Engineer: A helix-borne lysine stands out at this site on the target, a DUF6916 family protein from Pokkaliibacter. The binder is an antibody Fv.

Target: MTIPVDLSIVSHEDFHKVLGNTFVVENTGIECTLTSVSARKPHPDLPRTPFSLTFTSNSKAILPQGTYHLINPDLPDLSIFIVPIKEEQTGIVYQAVFN

Starting binder: VH: EVQLVESGGGLVQPGGSLKLSCAASGFTLSYDEMHWVRQASGKGLEWVGRIIFVFGRIATAYAASMRGRLTISRDDSKNTAFLQMNSLKSDDTAMYYCVIDDISEPEQWGQGTLVTVSS VL: DIVMTQSPLSLSVTPGEPASISCRSSQSLLYSDGDNNLEWYLQKPGQSPQPLIYLASKRDSGVPDRFSGSGSGTDFTLKIIRVEAEDAGTYYCMQVFQLPLTFGQGTRLEIK

A model of the two together, with the target as the first chain:
């Protein structure tokens, strides 16, 4: 395990680069896929454009909201606070919000 | 004008090493995703690996058949990416291309550099 | 790994006639955003591959409109309405859905 990414420096553009990638949610046996990146209003005076992400899992098991280590061996480790927002046929949709 | 020029290919014995270079001009590598793709003579194309800058870090990925024998890197001061290949085998003989995926430009392929692994 | 299968592997076409090349993937290339992550390339003799089509159906800059891509999910087609002499070479499909990136085995197009 490496030091997770500093989330204060990430942008929606970083996540667009990895849209569709699958992550193992460490210590849960669950995999999730980054399924959307939604940028809010861009504003030149803001230090970062606010955005939200959805991750869709491959399991009907529901992870309680909290911070999870998301592991993909081809990418830096992420430690992201996620909230379950929707149940789908084969999994659960989680949201992460960045301001 | 965007250009990619590969170099460093040549004849090497099995078990040997080579370091390939991909020099970029007309853009800056630090914002691009770069791939290495190879093609054995008279054969199809095979992805070898990738380097990307994301989340403030460099991340690499490699084809399973090459994992443990390759290192992809870049030197931003030279605007150049590298492919270090070790423990070369005869079936690594191929033309090696670098490929840049730039969001503002069409994908760009270099001309290739030939690696021949023969005893 | 996603296996990409092209057919035919070789095609000989009279100038001015149509050509059609099929590419099938072993799993769907359709992303949740509705995009098919499939690209087409042409490799002319003695040259590196050059891009033709991205997202299964969109022509890259500078590609003549006689080239068109279609299909979704697992079945994709590249069509050339009226083949010209400069279209000769080997055509490849490539999936960019997931790593490792994988290519079809290629279709050699010859002009009679």

What meets that lysine?

Analyst: It is K17, and the CDR-H2 loop rests against it. H: and L: mark heavy and light chain residues, numbered sequentially along each chain; unprefixed residues are the target's. Every structure and binding effect here comes from computation, not experiment.

Engineer: Take H:R50E/H:F53Y. H:R50 hydrogen-bonds to the D74 backbone, and the H:F53 backbone to K17. Would this candidate bind weaker or stronger than the start?

Analyst: Much weaker, by prediction, with no reliable pose. Glutamate cannot donate arginine's hydrogen bond and may repel D74, though the tyrosine could contribute.

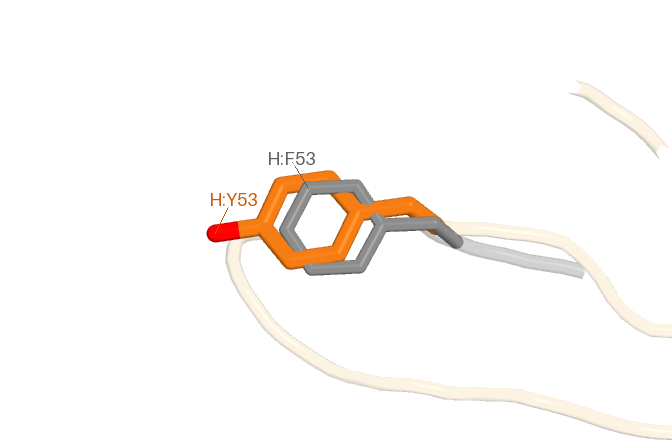
H:F53Y, with no target residue near enough to draw; close-ups show old side chains gray, new ones orange and target residues blue. Only one of the repeated predictions is pictured each time, with dashes for its possible hydrogen bonds; the discussion ignores those that don't recur across predictions.

Engineer: In H:A59I/L:L99K, the alanine lies against P76 and the leucine against D74. Which direction does predicted affinity move?

Analyst: Downward. H:I59 keeps P76, while L:K99 only grazes K17 and L19. The binder shifts, gaining contact with S36 and V37 but losing the H:R50 bond to D74. Added bulk beside P76 may displace it.

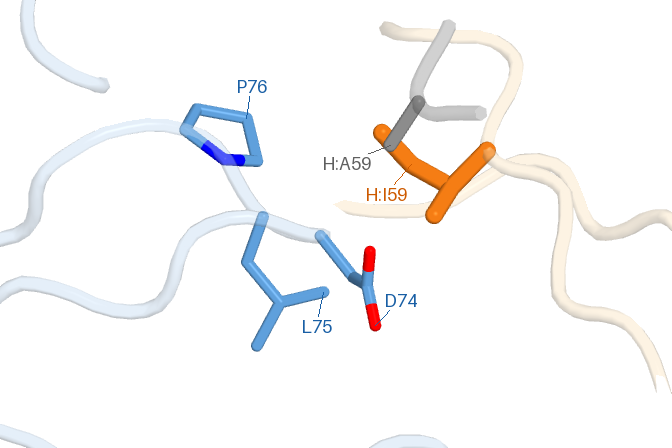
H:A59I with D74, L75 and P76.

Engineer: For H:I103K/L:Y31L, the isoleucine has no steady partner, while the tyrosine touches L19 and G20 and bonds to the L19 backbone. Weaker or stronger?

Analyst: Stronger in the model, so this becomes the parent. L:L31 keeps only the L19 packing, and H:K103 finds no steady partner. These contacts don't explain the gain.

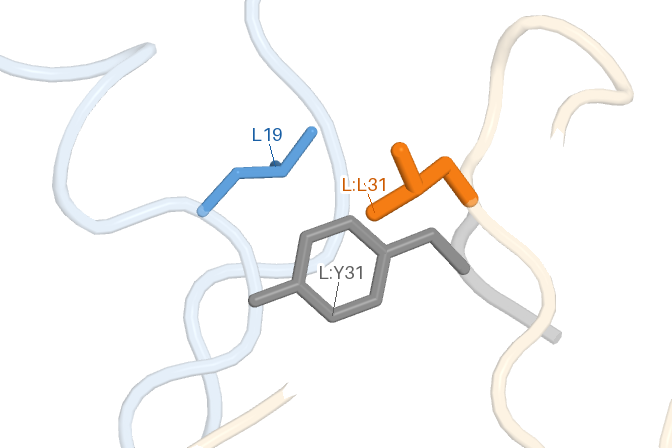
L:Y31L with L19, the old binder laid onto the new pose.

Engineer: With H:E33I/L:F97R, the glutamate has no stable contact and the phenylalanine skims G20. Does complementarity improve?

Analyst: Yes, predicted binding improves, and both substitutions carry forward. H:I33 packs against K17, L:R97 against G20 with a hydrogen bond to its backbone, and H:K103 reaches H16. Lysine's hydrocarbon stem plausibly suits isoleucine, and glycine's exposed backbone suits a donor.

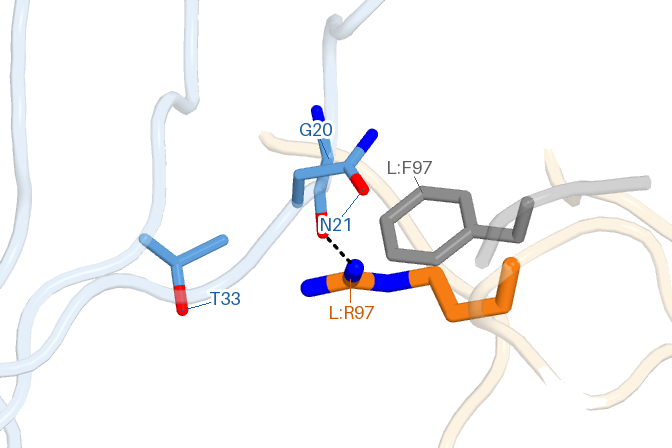
L:F97R with G20, N21 and T33.

Engineer: Consider H:V54L/H:K103R. The valine sits among D14, K17 and P76, and the lysine against H16 and K17. Up, down or flat?

Analyst: Sharply down in the prediction, with no dependable pose. Both side chains grow, so crowding near the helix is a possible cause.

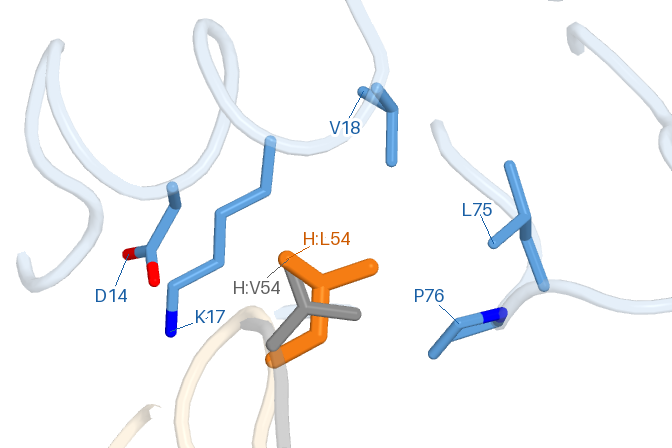
H:V54L with D14, K17, V18, L75 and P76.

Engineer: H:V54P/H:F55L changes that valine and its neighbor, which nestles among V5, V10, D14, F15, P76 and L78 and bonds to D14 through its backbone. Is that bad news?

Analyst: Yes, very bad for predicted binding, and the pose is uncertain. Proline may distort the loop, and leucine may underfill the largely hydrophobic pocket.

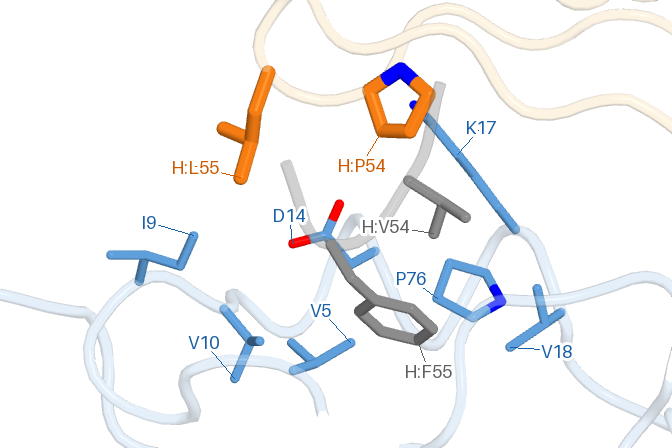
H:V54P/H:F55L laid onto the parent's pose, with V5, V10, D14, K17 and P76.

Engineer: In H:E105K/L:S32M, the glutamate lacks a steady contact, while the serine touches T35 and bonds to its backbone. Would it bind weaker or stronger than the parent?

Analyst: Stronger, the model suggests, making it the new parent. L:M32 packs on T35 without the bond, H:K105 stays unengaged, and H:K103 leaves H16. Broader packing or the charge reversal might help, but the contacts don't settle it.

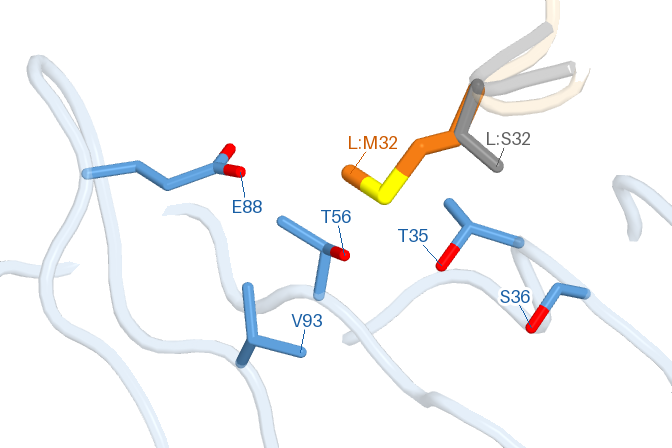
L:S32M with T35, S36, T56 and E88.

Engineer: H:I52V/L:M32G trims side chains that rest on K17 and T35, respectively. Where does predicted affinity go?

Analyst: Essentially nowhere, so the parent stays. H:V52 just brushes K17, and L:G32 makes a backbone-to-backbone hydrogen bond with T35. Elsewhere, new packing on H16, V18 and G20 may offset losses at D74 and P76.

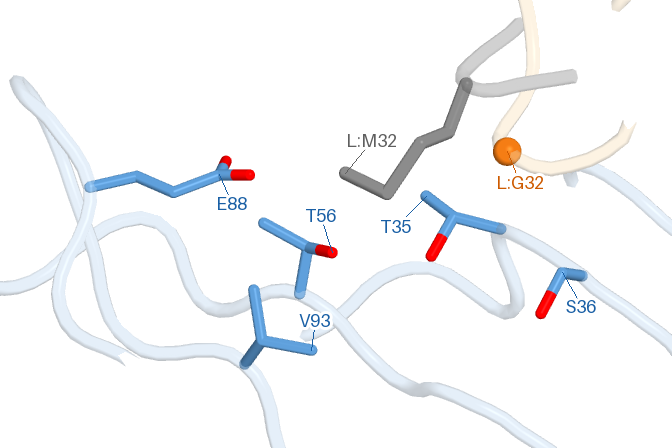
L:M32G with T35, S36, T56 and E88.

Engineer: For H:V54E/H:F55W, the valine now touches D14 and P76, and the phenylalanine occupies its pocket. Weaker or stronger?

Analyst: Far weaker, as computed, and no trustworthy pose emerges. Glutamate may repel D14, and tryptophan may be too large for the pocket.

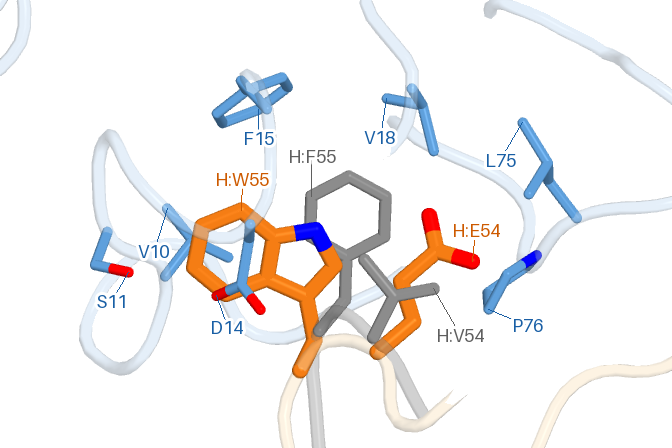
H:V54E/H:F55W laid onto the parent's pose, with V10, D14, F15 and P76.

Engineer: With H:I52R/L:D33E, the isoleucine leans on K17 and the aspartate grazes L19 and T35. Is the fit better?

Analyst: No, predicted binding worsens greatly, and placement is unreliable. A long, positive side chain beside K17 is the likelier culprit, though it isn't isolated.

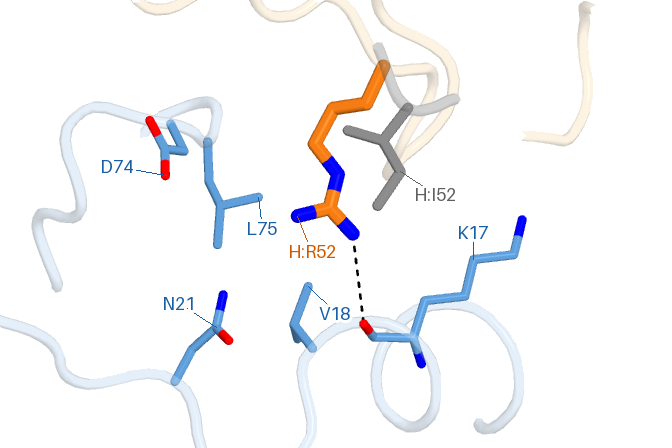
H:I52R with K17, V18, N21, D74 and L75.

Engineer: H:F55S/H:R57F changes the pocket residue and an arginine that bonds to the I3 and P4 backbones and lies against V5 and P76. Up, down or flat?

Analyst: Well down, by prediction, without a settled pose. Serine probably leaves the pocket empty, and phenylalanine's ring cannot replace the arginine's hydrogen bonds.

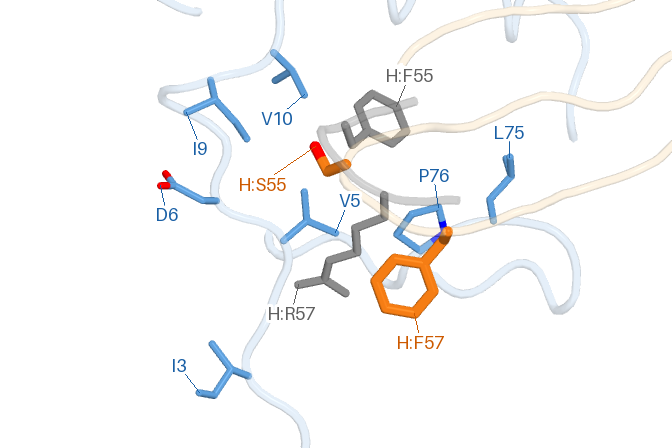
H:F55S/H:R57F with I3, V5, V10 and P76.

Engineer: H:F55S/L:L31K pairs that pocket substitution with replacing the leucine on L19. Bad news?

Analyst: Yes, expected binding falls steeply and the pose is again doubtful. H:R57 is intact here, which points toward the shared serine, although a charge beside nonpolar L19 could also hurt.

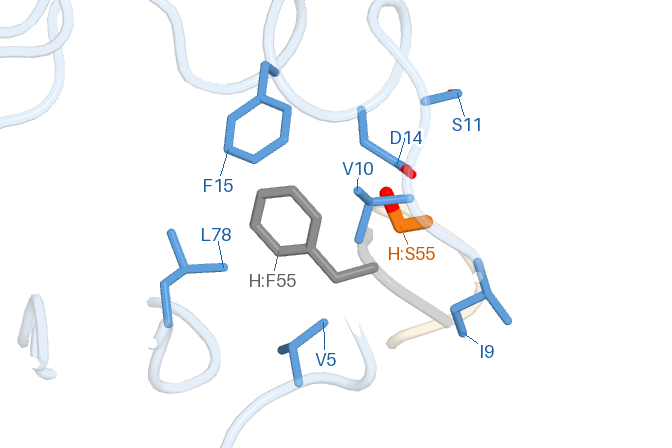
H:F55S laid onto the parent's pose, with V5, V10, D14, F15 and L78.

Engineer: In H:D32K/L:L31H, the aspartate has no steady partner and the leucine rests on L19. Would binding be weaker or stronger?

Analyst: Weaker, the model says. H:K32 is also unengaged, L:H31 trades L19 for G20 and T35, and L:R97 loses its G20 packing. The ring may compete with that arginine for space.

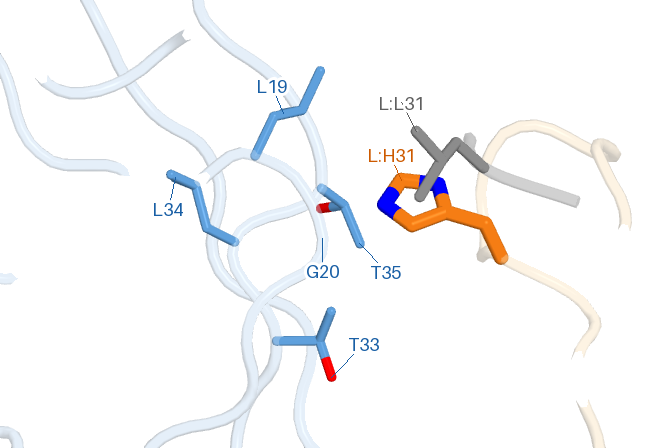
L:L31H with L19, G20, T33 and T35.

Engineer: H:G56A/L:L31Y replaces a glycine that skims I9 and restores tyrosine for the leucine on L19. Which way does predicted affinity move?

Analyst: Far downward. H:A56 still skims I9, while L:Y31 regains its L19 backbone bond and G20 contact. L:R97 again loses G20 packing, and H:K103 leaves K17. Competition at G20 fits, but the loop may also need glycine's flexibility.

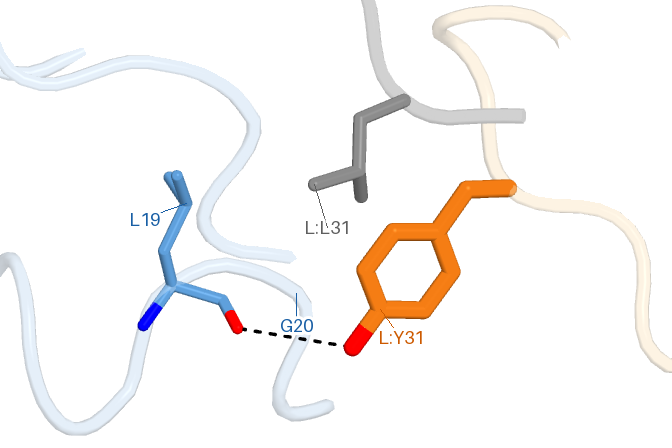
L:L31Y with L19 and G20.

Engineer: For H:F55H/L:L99Y, the phenylalanine fills the pocket and the leucine touches D74. Weaker or stronger?

Analyst: Predicted to be much weaker, with no convincing pose. Histidine is aromatic but perhaps too polar for the pocket, and tyrosine could crowd D74.

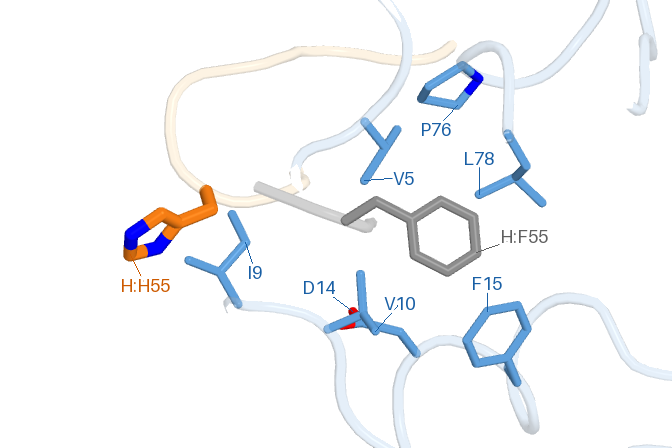
H:F55H laid onto the parent's pose, with V5, V10, F15, P76 and L78.

Engineer: H:I52F/H:F55R alters both the K17 contact and the pocket residue. Does complementarity improve?

Analyst: No, modelled binding is far worse and the pose unresolved. Burying a charge in the pocket is probably costly, and a ring may not fit beside K17.

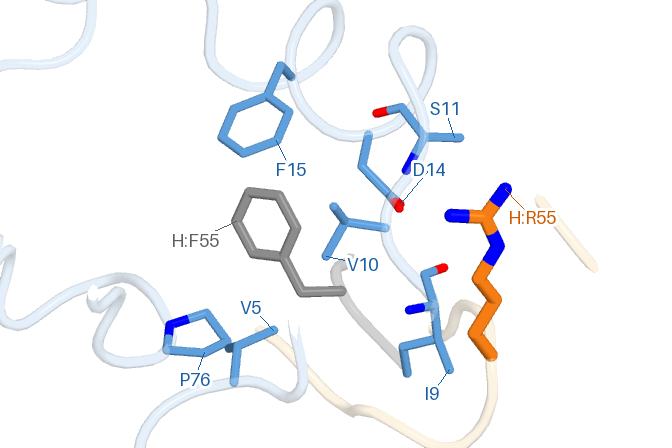
H:F55R laid onto the parent's pose, with V5, V10, D14, F15 and P76.

Engineer: With H:K103F/L:D33Q, the lysine lies along K17 and the aspartate brushes L19 and T35. Up, down or flat?

Analyst: Far down in the prediction. H:F103 packs on H16 instead of K17, and L:Q33 has no steady contact. Such modest changes don't explain so large a drop.

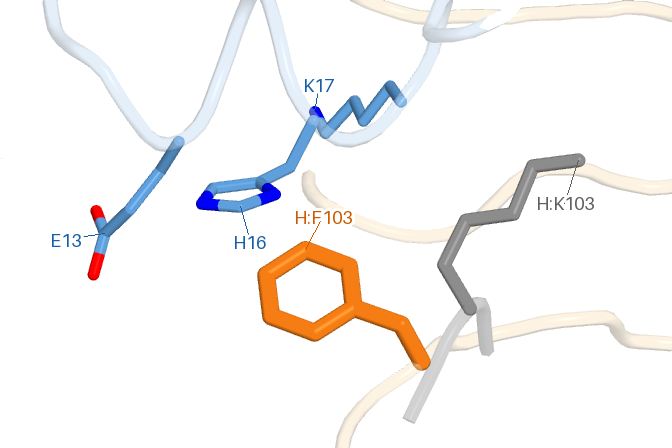
H:K103F with E13, H16 and K17.

Engineer: Which design comes out best?

Analyst: The parent carrying H:E33I/H:I103K/H:E105K/L:Y31L/L:S32M/L:F97R, with a confidently modelled interface and far better predicted binding than the start.

Final binder: VH: EVQLVESGGGLVQPGGSLKLSCAASGFTLSYDIMHWVRQASGKGLEWVGRIIFVFGRIATAYAASMRGRLTISRDDSKNTAFLQMNSLKSDDTAMYYCVIDDKSKPEQWGQGTLVTVSS VL: DIVMTQSPLSLSVTPGEPASISCRSSQSLLLMDGDNNLEWYLQKPGQSPQPLIYLASKRDSGVPDRFSGSGSGTDFTLKIIRVEAEDAGTYYCMQVRQLPLTFGQGTRLEIK

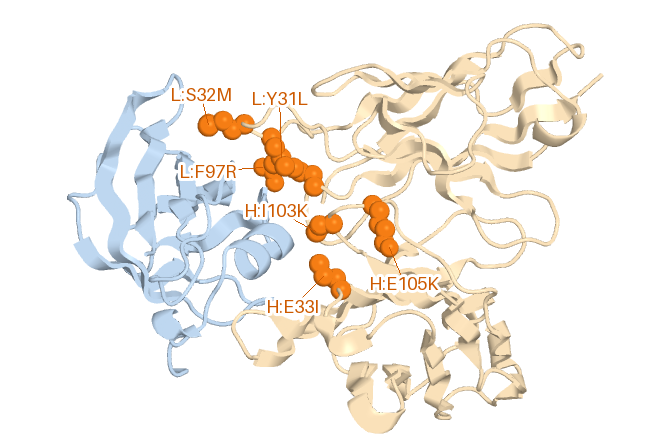
The final complex, with the target pale blue, the binder pale orange and side chains that differ from the start as orange spheres.

Engineer: What does this target want from a binder?

Analyst: The predictions favor preserving CDR-H2, above all H:F55 in the pocket lined by V5, V10, F15, P76 and L78. Every candidate replacing it loses a reliable pose. They also favor arginines at H:50, H:57 and L:97 bonding to target backbone, compact aliphatic residues at H:33 and H:52 against K17, valine at H:54, and leucine at L:31 against L19. L:32 appears more tolerant, and the lysines at H:103 and H:105 accompany gains without a clear structural reason.

They disfavor charge or extra bulk at H:52 and H:54, added bulk at H:59, and rings at L:31 alongside L:R97. Since substitutions come in pairs throughout, each single-position preference remains an inference.